Target, a DUF1697 domain-containing protein from Deinococcus: MKQIALLRGINVGGHRKVAMPALKQAFEALGLSDVQTYIQSGNVVFGGEADRADLEAAIERAFGFPVPVILRSAGEWQHLIMDNPYPEQAAADGSKVHLTLLGAEPTEAGLDALRAIDSGADEWTRRGSVLYLYTPNGLGQSKLNPDKLGVLTTTRNWRTVIKLAEMAGVATS

Starting design, a 69-residue minibinder: SEEEVLELILDAEQELSDIRSSSETPGIIRSLQAQGHLNVRTKEDLYDFFRRRLRELEERRERLRRERQ

Folding the sequences together gives this model.
């Protein structure tokens, strides 16, 4: 069974640098198999099982600063893809759909803050521990800010979501 | 190529998303200033910097899509 680890806050503007080969080595040192990284934002697919705390400790040991990690199984990832409320939009242009993963249950006040954003043509839908975002004009012009939820979040472009599923060996349709 | 621009968009989106609640704002600003971006001095400047970069990439990608039609 493969797992997917999503790092937050690395390689931003040249700050908190994490080289992908070094990240791969840190995961391999935990005894994890078939470790693959994808792009500088820190997406890691691997065989075996690790808990979040062990991954965070290994990363901090390797790089000298703490990095929050959100961890999902390949089966959970497949479910998130199949549960997408914007499937036609993602098929037309995956760059207009995003998945935001939540690290904890948001408060009702956090949800109200997110709902209060005048998002124009942008849409979002919460399903359990994730949000799906639809930004027809691109994320760069969007006022949506999942950090208003007040819990750890990390957001990935639908193109990245699909790539990680392929690396994890799970169906995307 | 459109695919190369799409990959740049993935990186730019992540950077924009990651700075919104980051306690590392002073470090990011110092890093950008060391790269010559001396007008980036506040958190608002930081948001504007990354948002503008992403918007420019999104516009470039859309132009490439239209040229293929």
């Amino acid at each position: 069974m493969k797992q997917i680890a999503l790092l937050r806050g690395i390689n931003v503007g040249g700050h908190r640098k994490v080289a992908m080969p070094a990240l791969k080595q840190a995961f391999e040192a935990l005894g994890l198999s078939d470790v693959q990284t994808y792009i500088q934002s820190g997406n890691v697919v691997f065989g075996g099982e690790a808990d979040r705390a062990d991954l965070e400790a290994a990363i901090e040991r390797a790089f000298g600063f703490p990095v929050p990690v959100i961890l999902r199984s390949a089966g959970e990832w497949q479910h998130l893809i199949m549960d997408n409320p914007y499937p036609e939009q993602a098929a037309a242009d995956g760059s207009k759909v995003h998945l935001t993963l939540l690290g904890a249950e948001p408060t009702e006040a956090g949800l109200d803050a997110l709902r209060a954003i005048d998002s124009g043509a942008d849409e979002w839908t919460r399903r359990g521990s994730v949000l799906y975002l639809y930004t027809p004009n691109g994320l760069g012009q969007s006022k949506l800010n999942p950090d208003k939820l007040g819990v750890l979040t990390t957001t990935r472009n639908w193109r990245t979501v699909i790539k990680l599923a392929e690396m994890a060996g799970v169906a995307t349709s | 190529s459109e695919e190369e621009v799409l990959e740049l968009i993935l990186d730019a989106e992540q950077e924009l998303s990651d700075i919104r609640s980051s306690s590392e704002t002073p470090g990011i600003i110092r890093s950008l200033q060391a790269q010559g971006h001396l007008n980036v001095r506040t958190k608002e400047d930081l948001y504007d910097f990354f948002r503008r970069r992403l918007r420019e990439l999104e516009e470039r990608r859309e132009r490439l899509r239209r040229e293929r039609q």

The binder's first helix lies across target strand residues H98 and T154–N157, flanked by loops bearing R8–R16, I39–S41 and S142–N145. Its second helix meets the target around G13, while its third reaches target D93, S95 and L139. All structures and outcomes here are computed predictions, untested by experiment.

Should I prioritize D18H, R51E and E62R when choosing which binders to make?

Result: No, predicted binding falls sharply. Binder D18 forms a salt bridge with target R8 and a hydrogen bond to the backbone of target G9, whereas histidine only rests against target G9 and V12. E62R also removes a salt bridge to target K96, and position 51 stays peripheral. The lost charge pairs may contribute, but no substitution is tested alone.

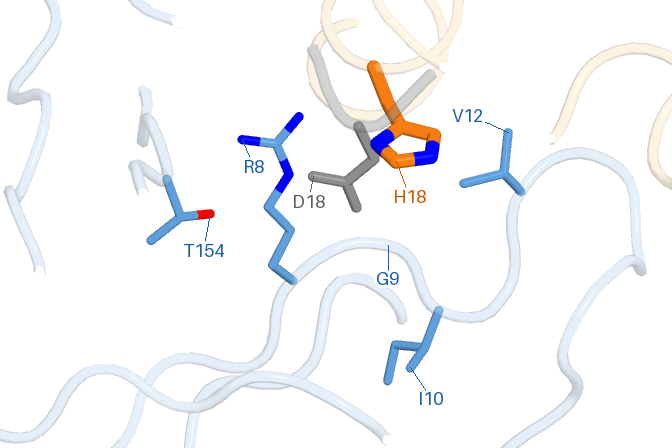
D18H beside target R8, G9 and V12, with the old side chain gray, the new one orange and target residues blue. Here and below, any dashes link polar atoms that lie close in one sampled model; the text goes by what most predictions agree on, which may be fewer bonds.

Does the E15N, D18F, R65Q variant show enhanced affinity over the parent sequence?

Result: No, predicted affinity is greatly diminished. Phenylalanine lies against target R8, G9, V12 and R16 but cannot keep the aspartate's salt bridge. The shorter N15 loses the hydrogen bond to the target G13 backbone, and Q65 gives up a salt bridge to target D93. Any of these losses could matter.

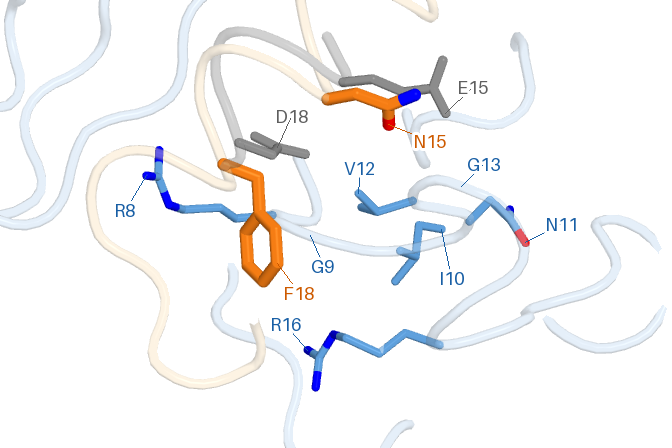
D18F and E15N near target R8, V12, G13 and R16.

Can you tell me whether L10A with D18Y damages the interface?

Result: No, it likely benefits binding, and this variant becomes the parent sequence. Alanine withdraws most of the leucine's contact with target I39 and N157, while binder E7 gains contacts with target Y38 and I39. A smaller residue may let the helix settle closer. Y18 trades the salt bridge for packing against target R8, G9 and V12. Phenylalanine packs similarly in a variant that fares badly, so the ring alone cannot be credited.

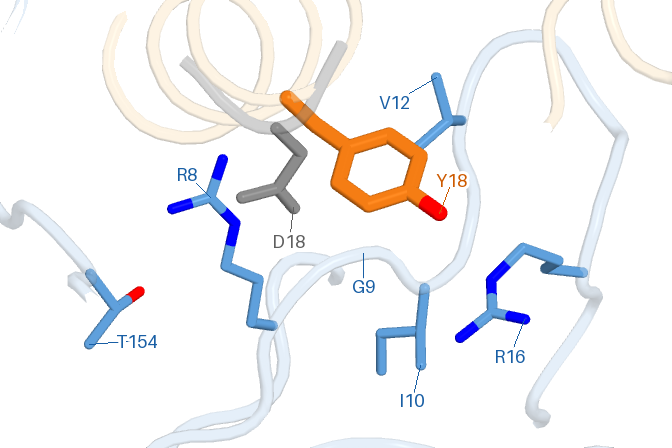
D18Y beside target R8, G9 and V12.

Is binding preserved, improved or reduced following E24D and S31A?

Result: Preserved, according to the prediction, and the parent sequence stays. Binder D24 still hydrogen-bonds to target H15, though it leaves target R16. Alanine loses the serine's hydrogen bonds to the target G13 and G14 backbone but lies against G14 and H15, suggesting that the hydroxyl is dispensable.

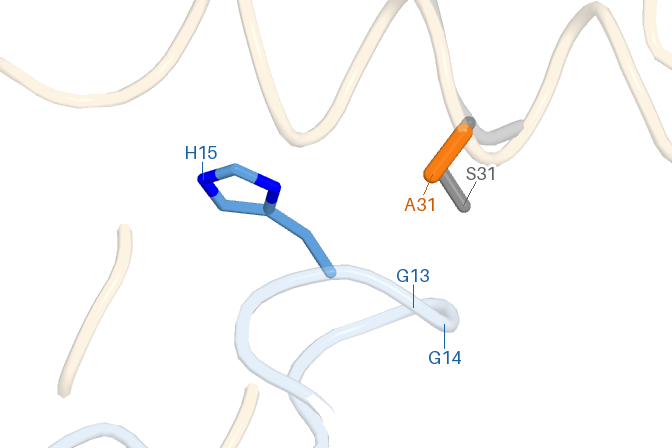
S31A next to target G13, G14 and H15.

Does the E13T, S17D, I28M variant bind less well than the parent sequence?

Result: Yes, it is predicted to bind less well. The shorter T13 keeps the glutamate's contact with target L139 but no longer hydrogen-bonds to target H98. Binder D17 gains a salt bridge to target R8 and hydrogen bonds to target T155, which may not repay the cost of partly burying a charge. Binder M28 touches target V12 and H15, as isoleucine does.

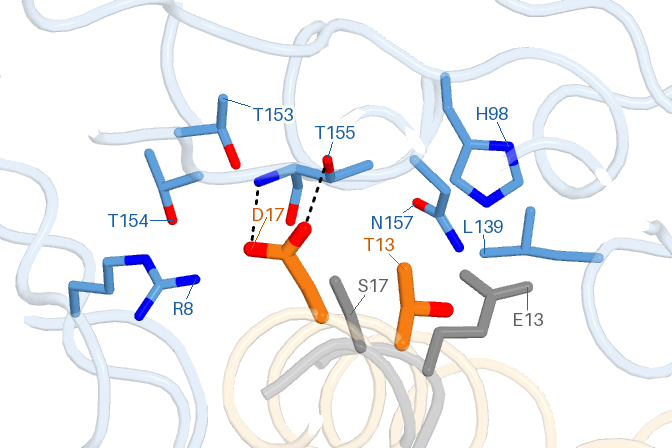
S17D and E13T among target R8, H98, L139 and T155.

Would E13K with E15R be worth prioritizing?

Result: No, predicted binding drops steeply, and the binder has no reliable placement. In the parent sequence, these glutamates hydrogen-bond to target H98 and the target G13 backbone. Long, positive side chains may fit poorly in an already arginine-rich site, though the new contacts are unknown.

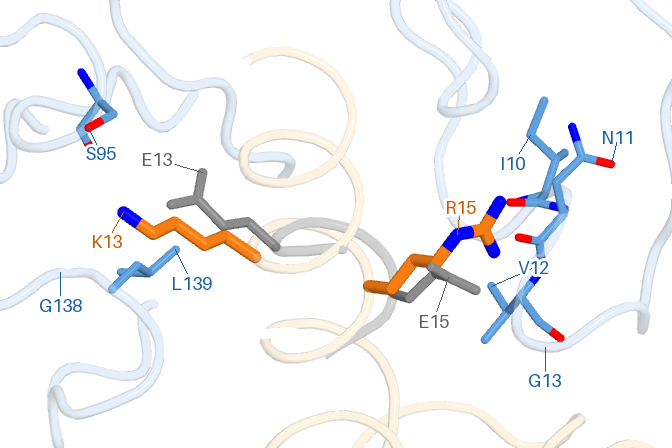
E15R and E13K laid onto the parent sequence's pose, near target V12, G13, S95 and L139.

Is affinity enhanced in the A10M, L32T variant?

Result: No, computed affinity is much lower, and the binder's position is uncertain. Methionine adds bulk where alanine just grazes target I39, N157 and T160, while threonine replaces a leucine resting on target G13. Crowding at position 10 is plausible, but cannot be separated from the loss of that leucine.

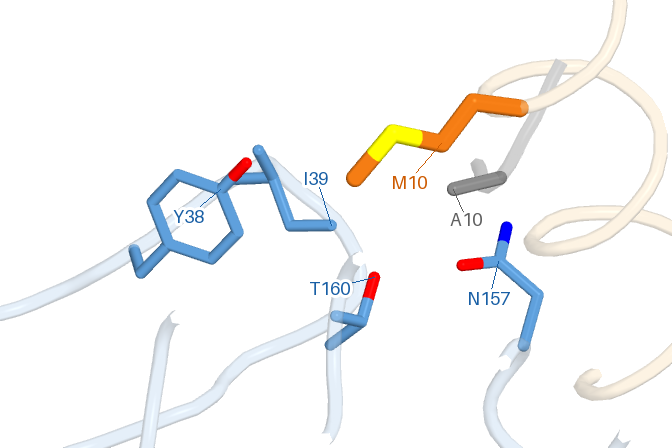
A10M near target I39, N157 and T160.

Do L16I and E58F damage the interface?

Result: No, binding likely holds, and the parent sequence is kept. Binder I16 sits against target G140 just as leucine does. F58 reaches target S95, where the glutamate has no lasting contact, but binder Q14 loses its hydrogen bonds to target T155 and R156. Gains and losses may cancel.

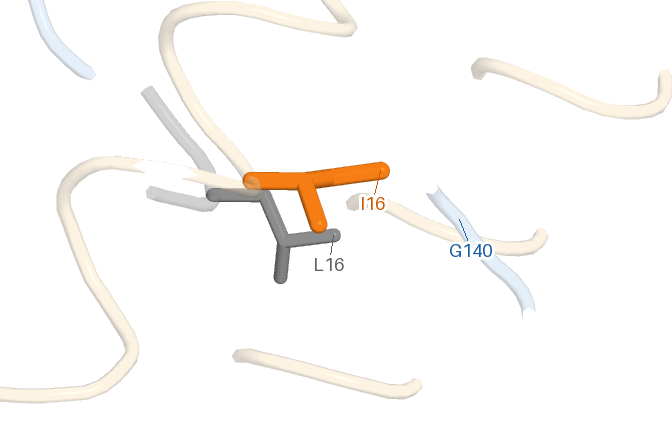
L16I beside target G140.

Do D11Q, S17Y and S21R preserve, improve or reduce binding?

Result: They reduce predicted binding. Binder D11 hydrogen-bonds to the target Q40 and S41 backbone and the S41 side chain. The longer glutamine keeps only part of this network, while reaching the target N11 backbone. Y17 adds packing against target L139, P146 and T155, and R21 swaps hydrogen bonds to target R8 and D147 for ones to L144 and N145. Together, these larger residues may disturb a close fit.

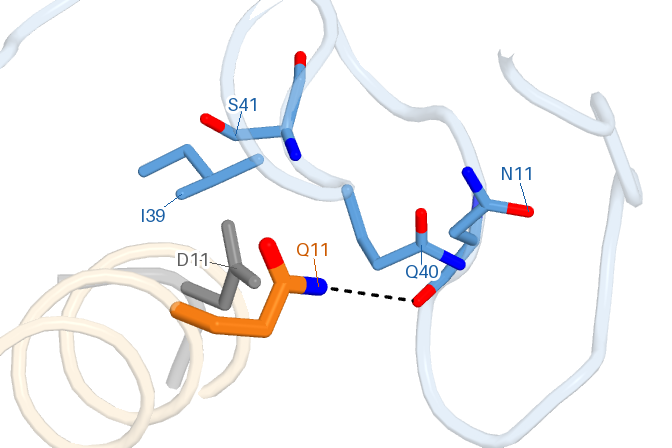
D11Q by target N11, I39, Q40 and S41.

Does the E15Q, E67A variant bind less well than the parent sequence?

Result: No, it is expected to bind about as well, so neither substitution is adopted. Glutamine keeps the glutamate's packing on target V12 and its hydrogen bond to the target G13 backbone, suggesting that reach matters more than negative charge here. Binder position 67 stays off the interface.

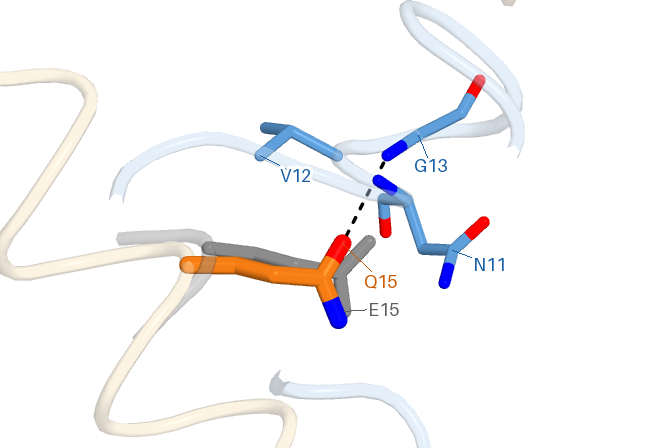
E15Q alongside target V12 and G13.

Should I give priority to E3D with L54R?

Result: No, modelled binding falls. Aspartate keeps the charge of binder E3 but loses its salt bridge to target R159, probably because it is too short. Binder L54 only brushes target G140, and arginine finds no stable partner on the target.

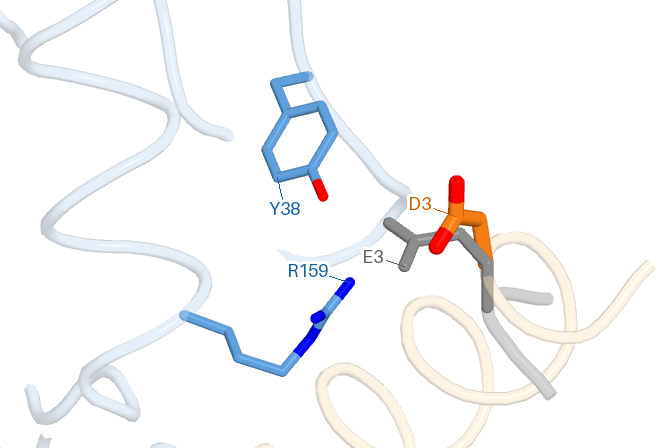
E3D near target Y38 and R159.

Does A10V with L54T enhance affinity over the parent sequence?

Result: No, expected affinity is sharply diminished. Valine presses on target I39, while neighboring binder D11 loses its contact with that residue and its hydrogen bond to the target S41 side chain. The branched valine may be displacing this part of the helix. Binder T54 remains marginal at target G140, although replacing leucine could also weaken the binder's own fold.

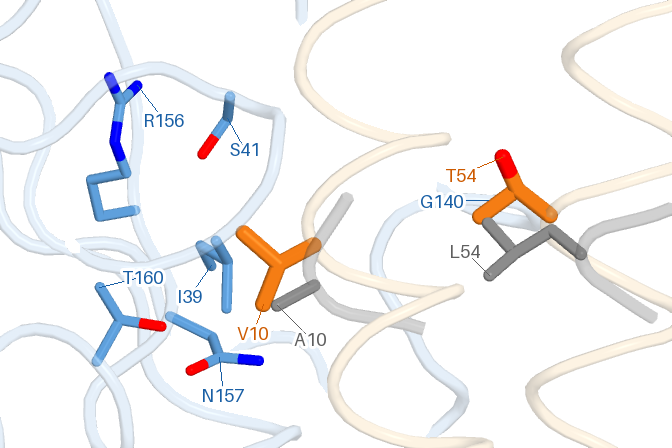
A10V and L54T with target I39, S41, G140 and N157.

Can you tell me whether Q14S, S31D and L32Q harm the interface?

Result: Yes, binding likely suffers. Binder Q14 packs against target S41 and R156 and hydrogen-bonds to T155 and R156, all of which serine scarcely reaches. Binder D31 moves its hydrogen bonding from the target's glycine backbone to H15, and Q32 replaces packing on target G13 with a hydrogen bond. Lost packing is a possible cause, since Q14's hydrogen bonds disappear harmlessly in other variants.

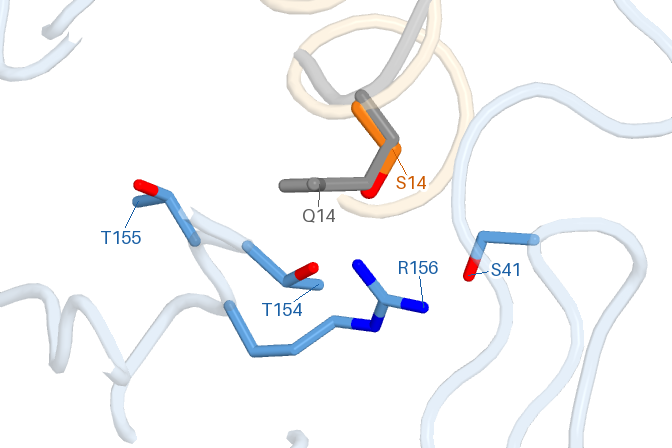
Q14S facing target S41, T155 and R156.

Is binding preserved, improved or reduced after E13Q, S17I and R20K?

Result: Improved, in the prediction, making this the new parent sequence. Binder Q13 keeps the hydrogen bond to target H98 and adds bonds to target N157 and the S95 backbone, helped by an amide that can both donate and accept. I17 packs against target L139 and T155, a hydrophobic contact that serine lacks. K20 retains the arginine's bonds to the target S142 and L144 backbone and also touches N145. The gain belongs to the three jointly.

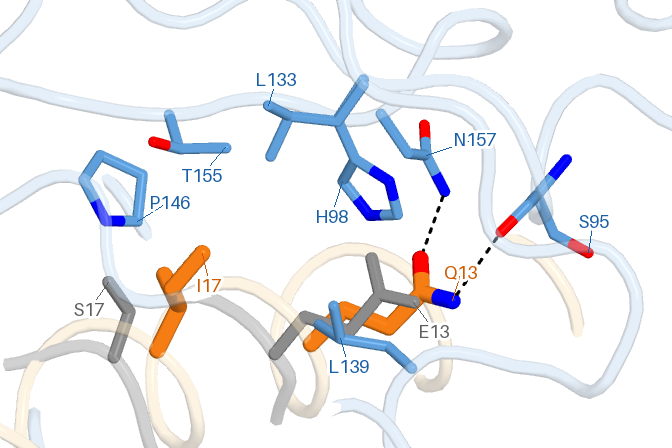
E13Q and S17I among target S95, H98, L139, T155 and N157.

Does the L8K, S31A, R52E variant bind less well than the parent sequence?

Result: No, predicted binding is about equal, and the parent sequence stands. Binder positions 8 and 52 have no persistent target contact before or after. A31 again gives up hydrogen bonds to target G13 and G14 while staying against H15, with no evident cost.

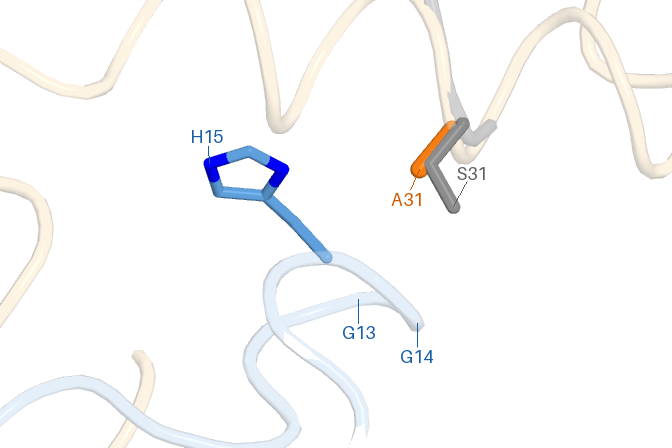
S31A beside target G13, G14 and H15.

Should I prioritize E24D with R52E?

Result: There is no particular reason to, as computed binding is essentially unchanged. Binder D24 exchanges a hydrogen bond to target H15 for a salt bridge to target R16, so either acid appears to suit this loop. Binder E52 stays clear of the target.

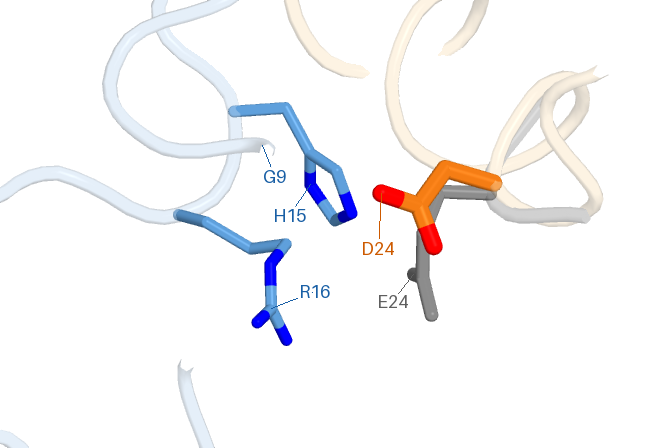
E24D near target H15 and R16.

The best design overall carries L10A, E13Q, S17I, D18Y and R20K. It has a confidently modelled interface and is predicted to bind far better than the starting design.

Final sequence: SEEEVLELIADAQQELIYIKSSSETPGIIRSLQAQGHLNVRTKEDLYDFFRRRLRELEERRERLRRERQ

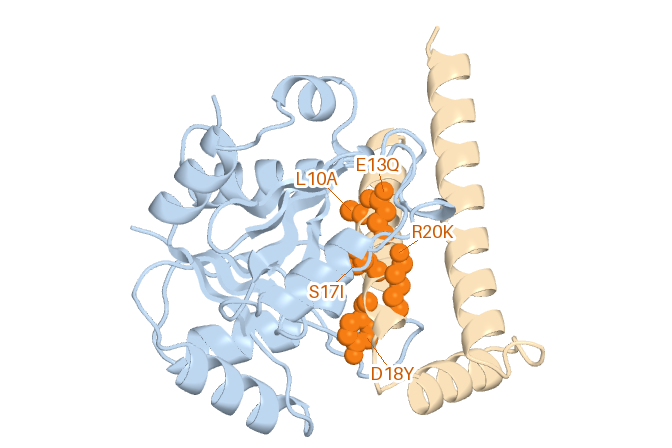
The final complex, with the target pale blue, the binder pale orange and side chains that differ from the start as orange spheres.

The predictions favor a binder whose first helix carries most of the interface, though the substitutions come in groups and individual preferences remain inferences. They favor a small alanine at position 10 near target I39, aspartate at 11 for the target Q40–S41 loop, and glutamine at 13 for target H98, N157 and S95. Glutamine suits 14, and glutamate or glutamine suits 15, where it reaches the target G13 backbone. The preferred design also has isoleucine at 17 against target L139, tyrosine at 18 over target R8, G9 and V12, lysine at 20 by the target S142–N145 loop, and glutamate at 3 paired with target R159.

Binder positions 8, 52 and 67 appear tolerant, as do E24D and S31A. The predictions argue against combinations that enlarge position 10, shorten 3, 13, 14 or 15, put positive charges at 13 and 15, place aspartate or tyrosine at 17, or replace the leucines at 32 and 54 with polar residues.